How can a nanobody grip a helical surface where oily side chains lie among charged ones? Covering phenylalanines and leucines sheds water favorably, but covering a charge is costly unless it finds a partner. This site, on a tetratricopeptide repeat protein from an unclassified Candidatus Omnitrophota bacterium, presents both kinds of chemistry.

Target sequence: MTREETRDFEILFFERLVKENPNYIDALILLAEVYTKNGLYEKGLQIDKRLAKLKTEDPIVHYNLACSFALVGEKDEAIVALKKAIEFGYTDFEHLKQDQDFKALRDDPRFQSLLLGKLRKSPRRN

Starting nanobody: EVQLVESGGGLVQPGGSLRLSCAASGYTSSILATGWYRQAPGKGREFVAAIDYNGYIQYADSVKGRFTISRDNSKNTVYLQMNSLRAEDTAVYYCAAYVALAGIGRYWGQGTQVTVSS

Co-folded model of the target and the binder:
Amino acid sequence: MTREETRDFEILFFERLVKENPNYIDALILLAEVYTKNGLYEKGLQIDKRLAKLKTEDPIVHYNLACSFALVGEKDEAIVALKKAIEFGYTDFEHLKQDQDFKALRDDPRFQSLLLGKLRKSPRRN
Amino acid sequence: EVQLVESGGGLVQPGGSLRLSCAASGYTSSILATGWYRQAPGKGREFVAAIDYNGYIQYADSVKGRFTISRDNSKNTVYLQMNSLRAEDTAVYYCAAYVALAGIGRYWGQGTQVTVSS
């Protein structure tokens, strides 16, 4: 009958979990996913920013931050975060190419350059 | 890497009771919360109850006062005691474990059928 109670429950339940455990990485990751799954992109971005401060060299954290910036329309910041994800070891470029979160960046020359550079690999060395 | 197995479903008369179990195995230390959902024919999956790793509990309004969620950590098992069952409680009941891994938010069990029939 009513499905909106389920969505509101997950948000409120995991907001409470994070409120009681503000630096618990696993809880933050889950809340960010709950926000993003429910279209609450600004709130998801705020959590992903917190995660990036706590896990400064984690490629997945920076990838997710890039997704959140892209979803709120902050293209410059999305590119910066995506470069950090790649710098720290993100390697799943087929997923990156197909990820709908980057839909608004698909025609951005900076985004295209990141895909082409990794797909071609440094072809030559002296 | 978390597996969930539901059990305890069955056929029961209105006003009756059932106790569902959700036994977790695998990497269970990563579970932040365990919840129960249900899905009636032709409807979407709806939230029923959840318990987090600290013991905080939440119920859907439609089941408050009739259903009780509890946990036995020694058995890695979460229970749903369902009392005062009604025809509208008829559904497949699913257990879900909430886990914070990259790209994975929730593991599902296979479901257990609960039928309330007069």
């Amino acid at each position: 009958m009513t499905r909106e109670e389920t969505r509101d429950f997950e948000i409120l339940f995991f907001e409470r979990l994070v409120k009681e455990n503000p630096n618990y990485i696993d809880a933050l990751i889950l809340l960010a996913e709950v926000y993003t799954k429910n279209g609450l992109y600004e709130k998801g971005l705020q959590i992903d920013k917190r995660l990036a401060k706590l896990k400064t060299e984690d490629p997945i954290v920076h990838y997710n931050l890039a997704c959140s910036f892209a979803l709120v329309g902050e293209k410059d910041e999305a590119i910066v975060a995506l470069k950090k994800a790649i710098e720290f070891g993100y390697t799943d470029f087929e997923h990156l190419k197909q990820d709908q979160d980057f839909k608004a960046l698909r025609d951005d020359p900076r985004f295209q350059s990141l895909l082409l550079g990794k797909l071609r690999k440094s072809p030559r060395r002296n | 890497e978390v597996q969930l197995v539901e059990s305890g479903g069955g056929l029961v008369q209105p006003g009756g009771s059932l106790r569902l179990s959700c036994a977790a195995s695998g990497y269970t230390s990563s579970i932040l919360a365990t919840g129960w959902y249900r899905q009636a024919p032709g409807k979407g999956r709806e939230f029923v109850a959840a318990i987090d790793y600290n013991g905080y509990i939440q119920y859907a309004d439609s089941v408050k006062g009739r259903f009780t969620i509890s946990r036995d950590n020694s058995k890695n098992t979460v229970y749903l005691q369902m009392n005062s069952l009604r025809a509208e409680d008829t559904a497949v009941y699913y257990c879900a474990a909430y886990v914070a891994l990259a790209g994975i938010g929730r593991y599902w069990g296979q479901g257990t059928q609960v039928t309330v029939s007069s």

Residues are numbered sequentially along each chain, not by an antibody scheme, and every substitution is in the binder. All structures and changes in binding are computed predictions, unconfirmed by measurement.

At the start, the binder's CDR2 and nearby framework cover target F9 and F13, while CDR1 meets target F14 and L30. Binder Y37, Y98 and R106 converge on target E10.

Problem: Rank R106K against the starting design: which is predicted to bind more strongly?

Solution: The mutant appears stronger. Arginine at this CDR3 position forms a salt bridge with target E10, and lysine keeps it with a more compact charged group. The contacts do not explain the gain. R106K is carried forward.

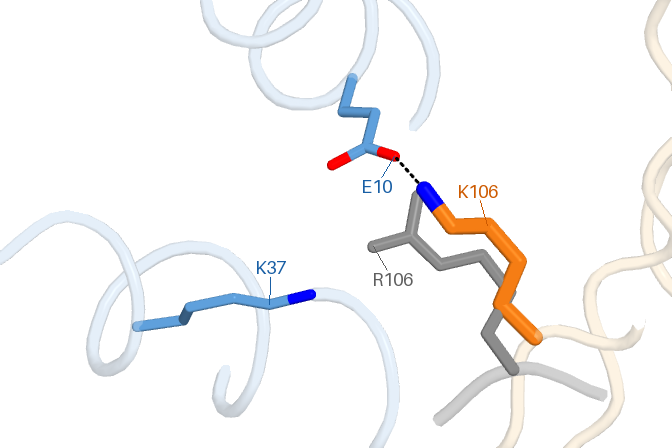
R106K near target E10 and K37, with the old side chain gray, the new one orange and target residues blue. Here and below, any dashes link polar atoms that lie close in one sampled model; the text follows the consensus of the predictions, so the two can differ.

Problem: Compared with the best design so far, does I104L improve predicted binding?

Solution: No, predicted binding declines. I104 in CDR3 only grazes target E33, and the mutant cannot be placed reliably on the target. Leucine branches farther from the backbone than isoleucine, so the loop's shape may be affected. I104 stays.

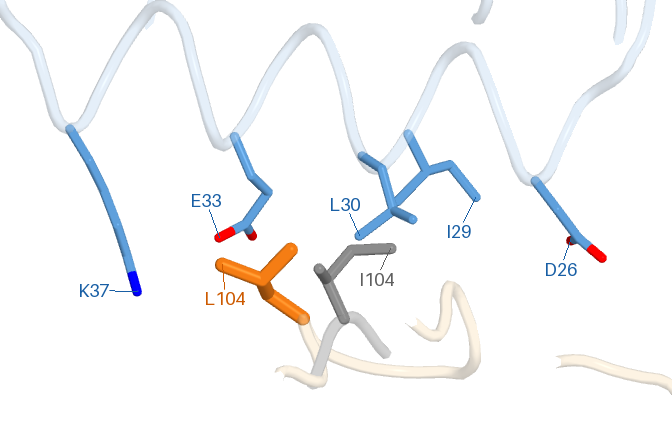
I104L with target D26, I29, L30, E33 and K37.

Problem: What is the predicted effect of Q58M on binding?

Solution: Neutral. Q58 in CDR2 rests against target F9 and F13, and methionine does the same. Both side chains are long and flexible, and trading the amide for a less polar end brings no evident advantage. Q58 stays.

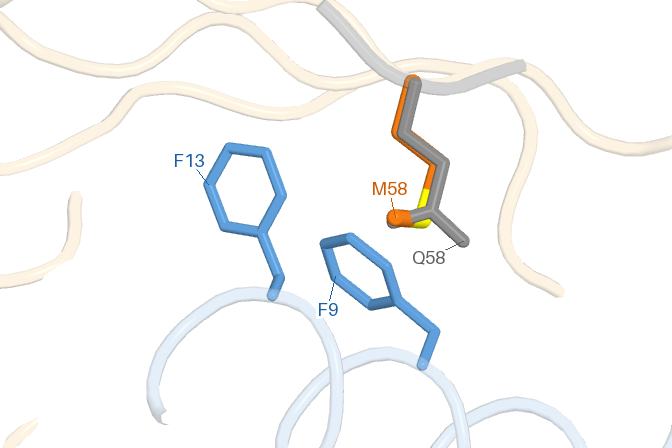
Q58M with target F9 and F13.

Problem: Which is expected to bind more strongly, Y98G+A100K+I104L or the best design so far?

Solution: The best design so far, by a wide margin. In its CDR3, Y98 hydrogen-bonds to target E10 and lies against F14, A100 touches target D26, and I104 skims target E33. The mutant has no dependable bound model. Glycine removes the ring and hydroxyl, lysine adds bulk, and I104L is already unfavorable alone. Their shares of the loss are unknown, and none is kept.

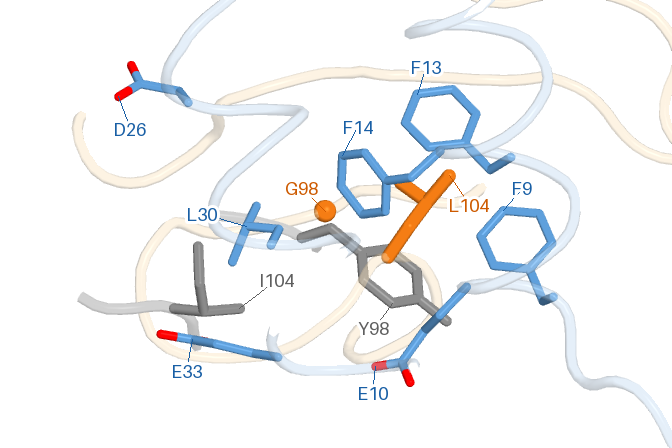
Y98G and I104L with target residues including E10, F14 and E33.

Problem: Does Y53K+L101V+A102R improve predicted binding over the best design so far?

Solution: Yes, predicted binding improves greatly. In CDR3, A102 has no steady target contact, whereas R102 forms salt bridges with target E33 and D48, hydrogen-bonds to T36 and lies along I29, A32 and N64. The backbone of binder G103 also gains a hydrogen bond to target E33. V101 brushes target I29 and E33, where L101 had no lasting partner.

In CDR2, Y53 gives up contacts with target L17, N21 and Y24, including a hydrogen bond to N21, and K53 merely grazes Y24. Binder A33 also loses target F13. An arginine reaching into an acidic patch is the likeliest source of the gain, but this mutant does not isolate it. All three substitutions are carried forward.

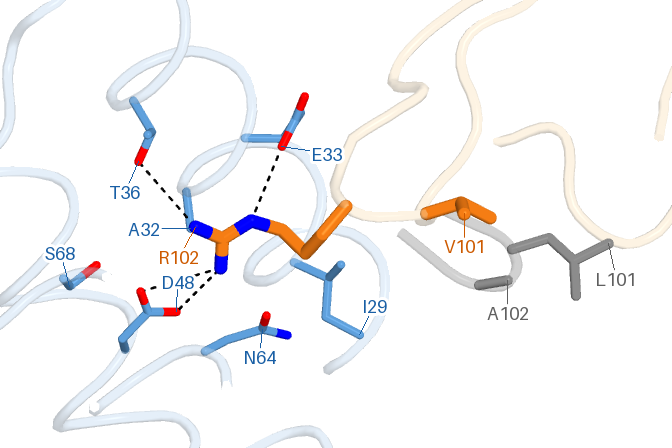
A102R and L101V with target I29, A32, E33, T36, D48 and N64, the old binder overlaid on the new pose.

Problem: What is the expected effect of G105S on binding?

Solution: Negative. Either residue at this CDR3 position only skims target L30 and E33. Elsewhere, binder A33 trades target F14 for F13, binder L32 picks up F14, and binder D52 picks up target L17. These changes do not clearly explain the decline, though the loop may need glycine's backbone freedom. G105 stays.

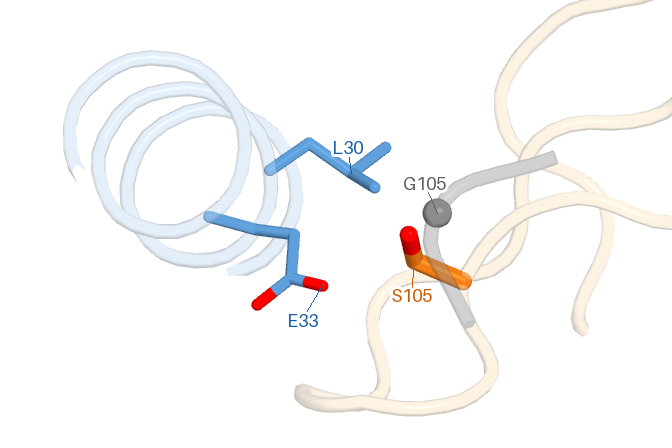
G105S with target L30 and E33.

Problem: Rank Q58M against the best design so far, which now carries R102: which is predicted to bind more strongly?

Solution: Neither; they look equivalent. Methionine keeps glutamine's contacts with target F9 and F13 and adds L12. Binder A33 shifts from target F14 to F13, and binder D52 gains target L17. Touching more of the target does not necessarily help, and Q58 stays.

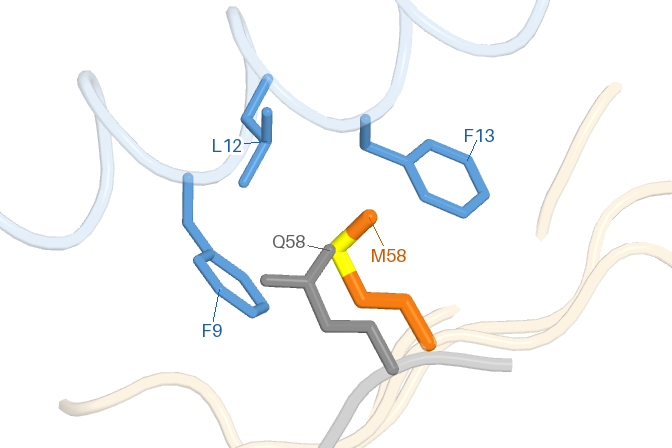
Q58M with target F9, L12 and F13.

Problem: Compared with the best design so far, is Q58L+R102A+G105P expected to bind better?

Solution: No, predicted binding falls sharply. Before the change, Q58 meets target F9 and F13, R102 pairs with target E33 and D48, and G105 grazes target L30 and E33. Afterward, the binder's placement is uncertain. Alanine cannot form those salt bridges, proline restricts a formerly flexible backbone, and leucine adds a branch beside the aromatic rings. Any of these could contribute, and none is kept.

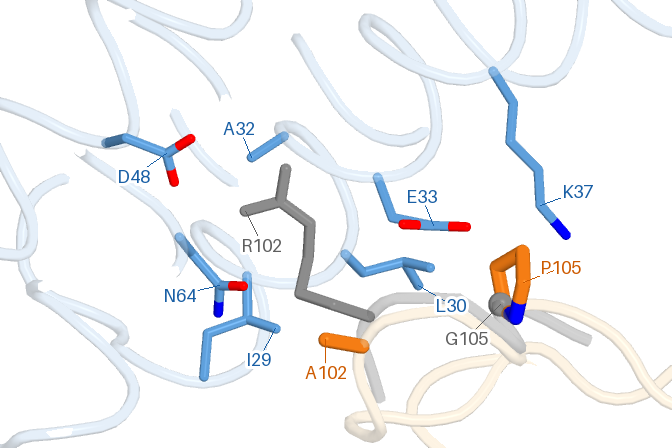
R102A and G105P overlaid on the earlier pose, with target residues including E33, D48 and N64.

Problem: How is K106E predicted to affect binding?

Solution: Negative, and strongly so. K106 pairs with target E10. Glutamate loses that salt bridge and forms one with target K37, but sits near the like charge of target E33. The whole binder shifts: its A33, Y37 and A50 lose target F14, T6 and F9, respectively, while its L32 gains target I29 and its D52 hydrogen-bonds to target Y24. The acidic surroundings seem to call for a positive charge, so K106 stays.

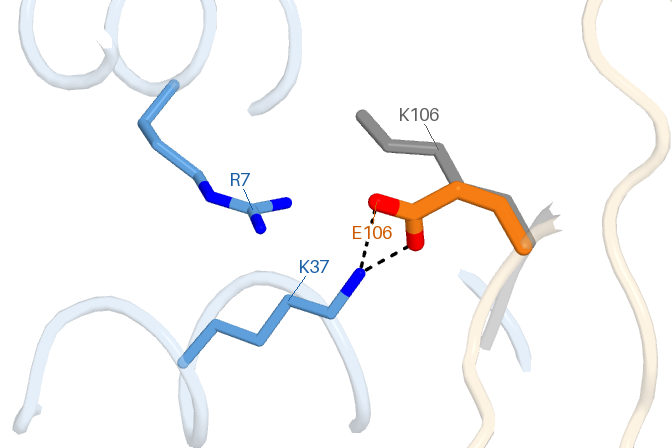
K106E with target R7 and K37, the old binder overlaid on the new pose.

Problem: Between N54L and the best design so far, which is modelled as the stronger binder?

Solution: The mutant appears stronger. N54 in CDR2 makes only glancing contact with target L17 and N21, while leucine settles against target L17 and Y24. A nonpolar side chain probably suits this oily patch better than an amide, covering surface that binder Y53 used to contact. N54L is carried forward.

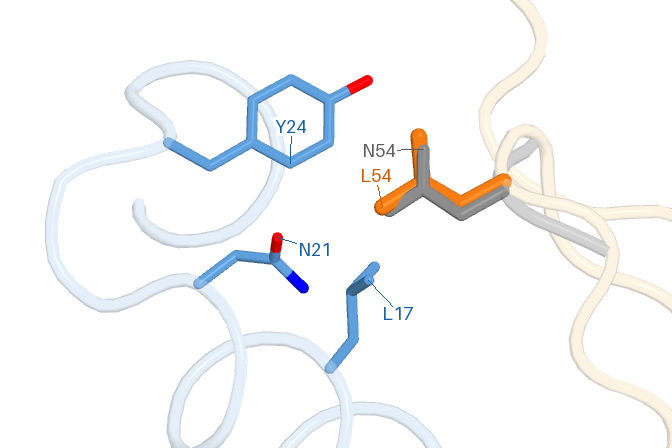
N54L with target L17, N21 and Y24.

Problem: Does L32Y+L54A+Y98E improve predicted binding over the best design so far?

Solution: No, predicted binding is far weaker. L32 in CDR1 fits against target D26, A27 and L30, L54 covers target L17 and Y24, and Y98 engages target E10 and F14. The mutant yields no trustworthy complex. Tyrosine may crowd position 32, alanine offers less nonpolar surface, and glutamate could repel target E10. These effects cannot be separated, and all three substitutions are dropped.

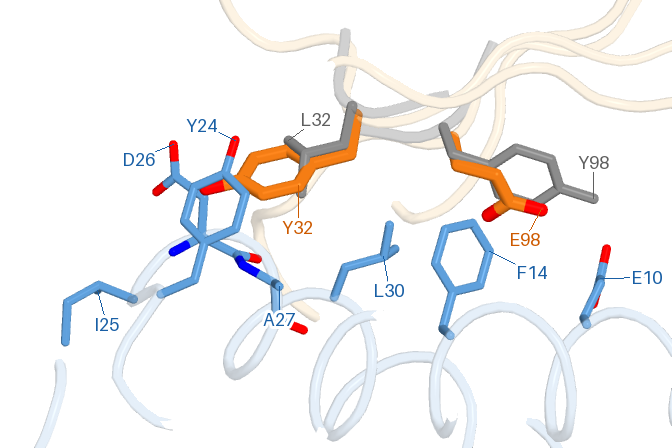
L32Y and Y98E overlaid on the earlier pose, with target E10, F14, D26, A27 and L30.

Problem: What is the computed effect of V101I on binding?

Solution: Neutral. Valine and isoleucine at this CDR3 position both just brush target I29 and E33. The extra carbon apparently finds nothing to fill, and V101 stays.

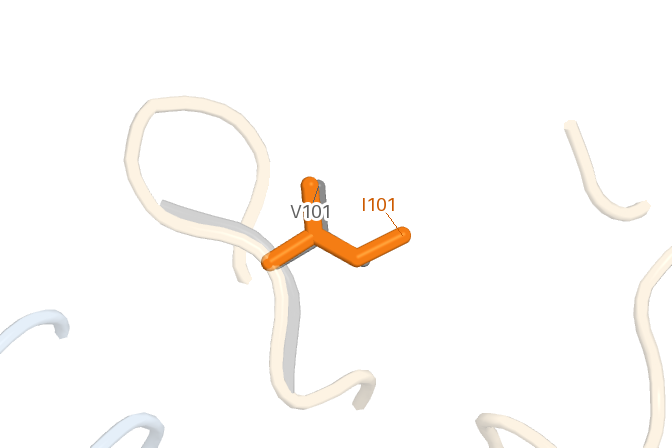
V101I, with no target residue close enough to be drawn.

Problem: Rank I51L against the best design so far: which is expected to bind more strongly?

Solution: Neither; they look alike. I51 in CDR2 has only marginal contact with target F13, as does leucine. Exchanging these isomers seems to leave the interface undisturbed, and I51 stays.

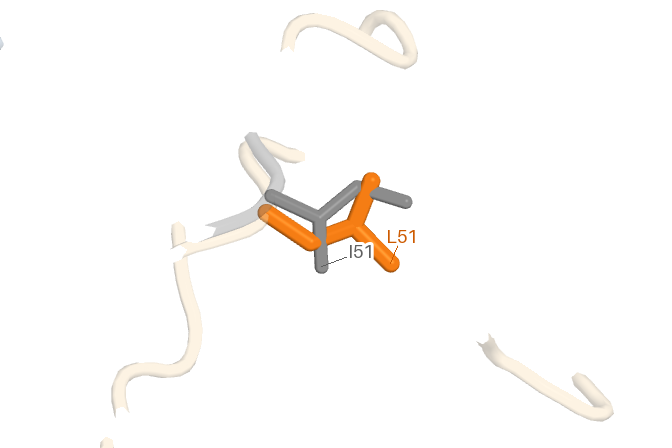
I51L, with no target residue near enough to be shown.

Problem: Compared with the best design so far, does K106Y improve predicted binding?

Solution: No, predicted binding drops steeply. Neutral, bulky tyrosine cannot replace lysine's salt bridge to target E10, and no reliable binding arrangement emerges. Together with the arginine and glutamate results, this suggests that position 106 needs a positive charge, and that merely avoiding a negative one is insufficient. K106 stays.

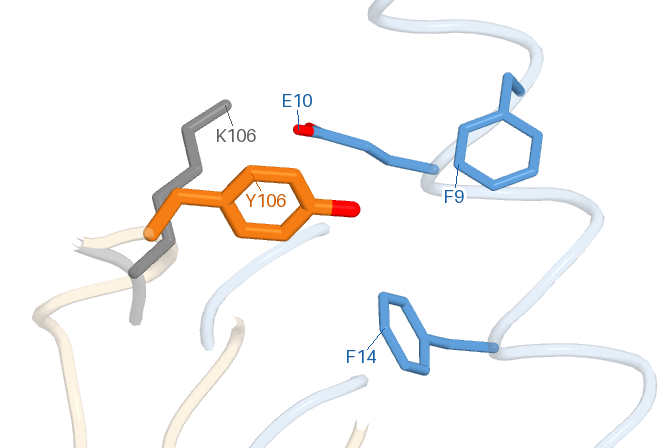
K106Y overlaid on the earlier pose, with target F9, E10 and F14.

Problem: What is the predicted effect of A50S+Y56W+Y98F on binding?

Solution: Negative, by a large margin. In CDR2, A50 sits against target F9 and F13, and Y56 against target F13 and R16. Y98 hydrogen-bonds to target E10. The mutant's position on the target is unresolved. Serine brings polarity to an aromatic patch, tryptophan demands more room, and phenylalanine lacks the hydroxyl for E10. Each looks conservative, but any could be costly, and none is kept.

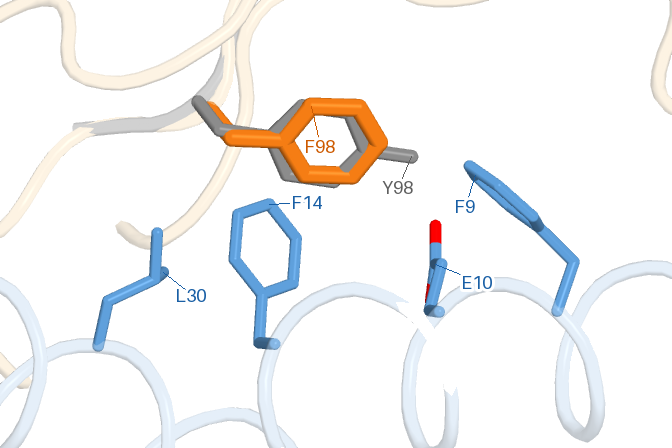
Y98F overlaid on the earlier pose, with target F9, E10, F14 and L30.

Problem: Which is predicted to bind more strongly, V99D or the best design so far?

Solution: The best design so far, by a long way. V99 in CDR3 makes only light contact with target L30, yet the aspartate mutant has no convincing bound model. That contact alone hardly explains the loss. Valine may support the loop, or a negative charge may be unwelcome near this acidic surface. V99 stays.

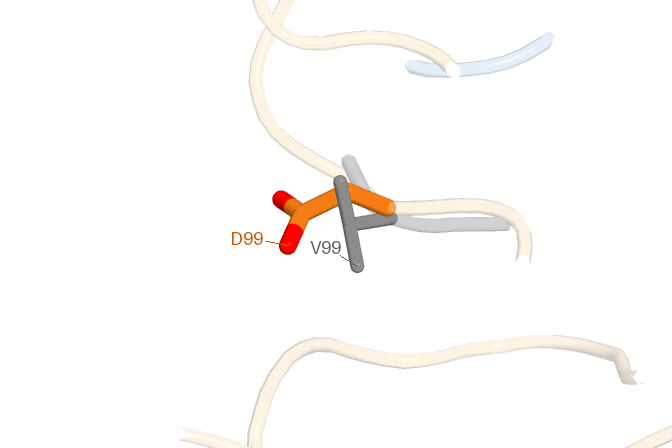
V99D overlaid on the earlier pose, with no target residue close enough to be drawn.

The best design overall carries Y53K+N54L+L101V+A102R+R106K. It is predicted to bind far better than the start, with a confidently modelled interface.

Final nanobody: EVQLVESGGGLVQPGGSLRLSCAASGYTSSILATGWYRQAPGKGREFVAAIDKLGYIQYADSVKGRFTISRDNSKNTVYLQMNSLRAEDTAVYYCAAYVAVRGIGKYWGQGTQVTVSS

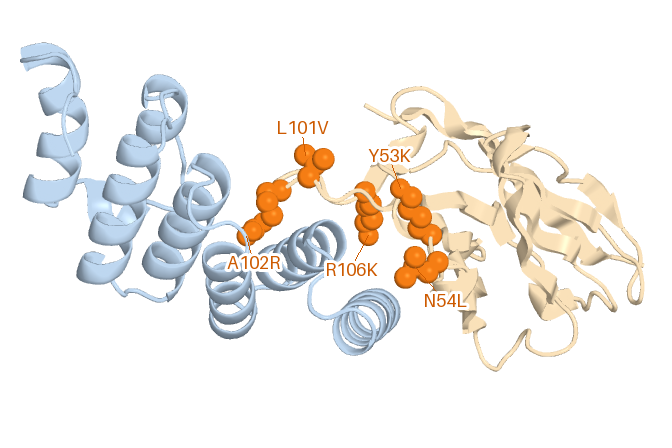
The whole final complex, with the target pale blue, the binder pale orange and side chains that differ from the start as orange spheres.

The predictions favor positive charges in CDR3 facing the target's acids: lysine at binder position 106 for target E10, and arginine at 102 for target E33 and D48. Binder Y98 also hydrogen-bonds to target E10, although its role and that of R102 are never tested alone.

They also favor cover for the target's nonpolar patches. Leucine at binder position 54 suits target L17 and Y24. Small A50, aromatic F47 and Y56, and flexible Q58 on the binder share target F9 and F13, while binder L32 meets target L30 and binder A33 meets target F14. Similar side chains are tolerated at binder positions 51, 58 and 101, without gain.

The models argue against an acid at binder position 99 or 106, tyrosine at 106, and even the modest changes I104L and G105S. For this target, they favor keeping nonpolar V99 and I104 and flexible G105, which touch it little but probably shape the loop that delivers the positive charges.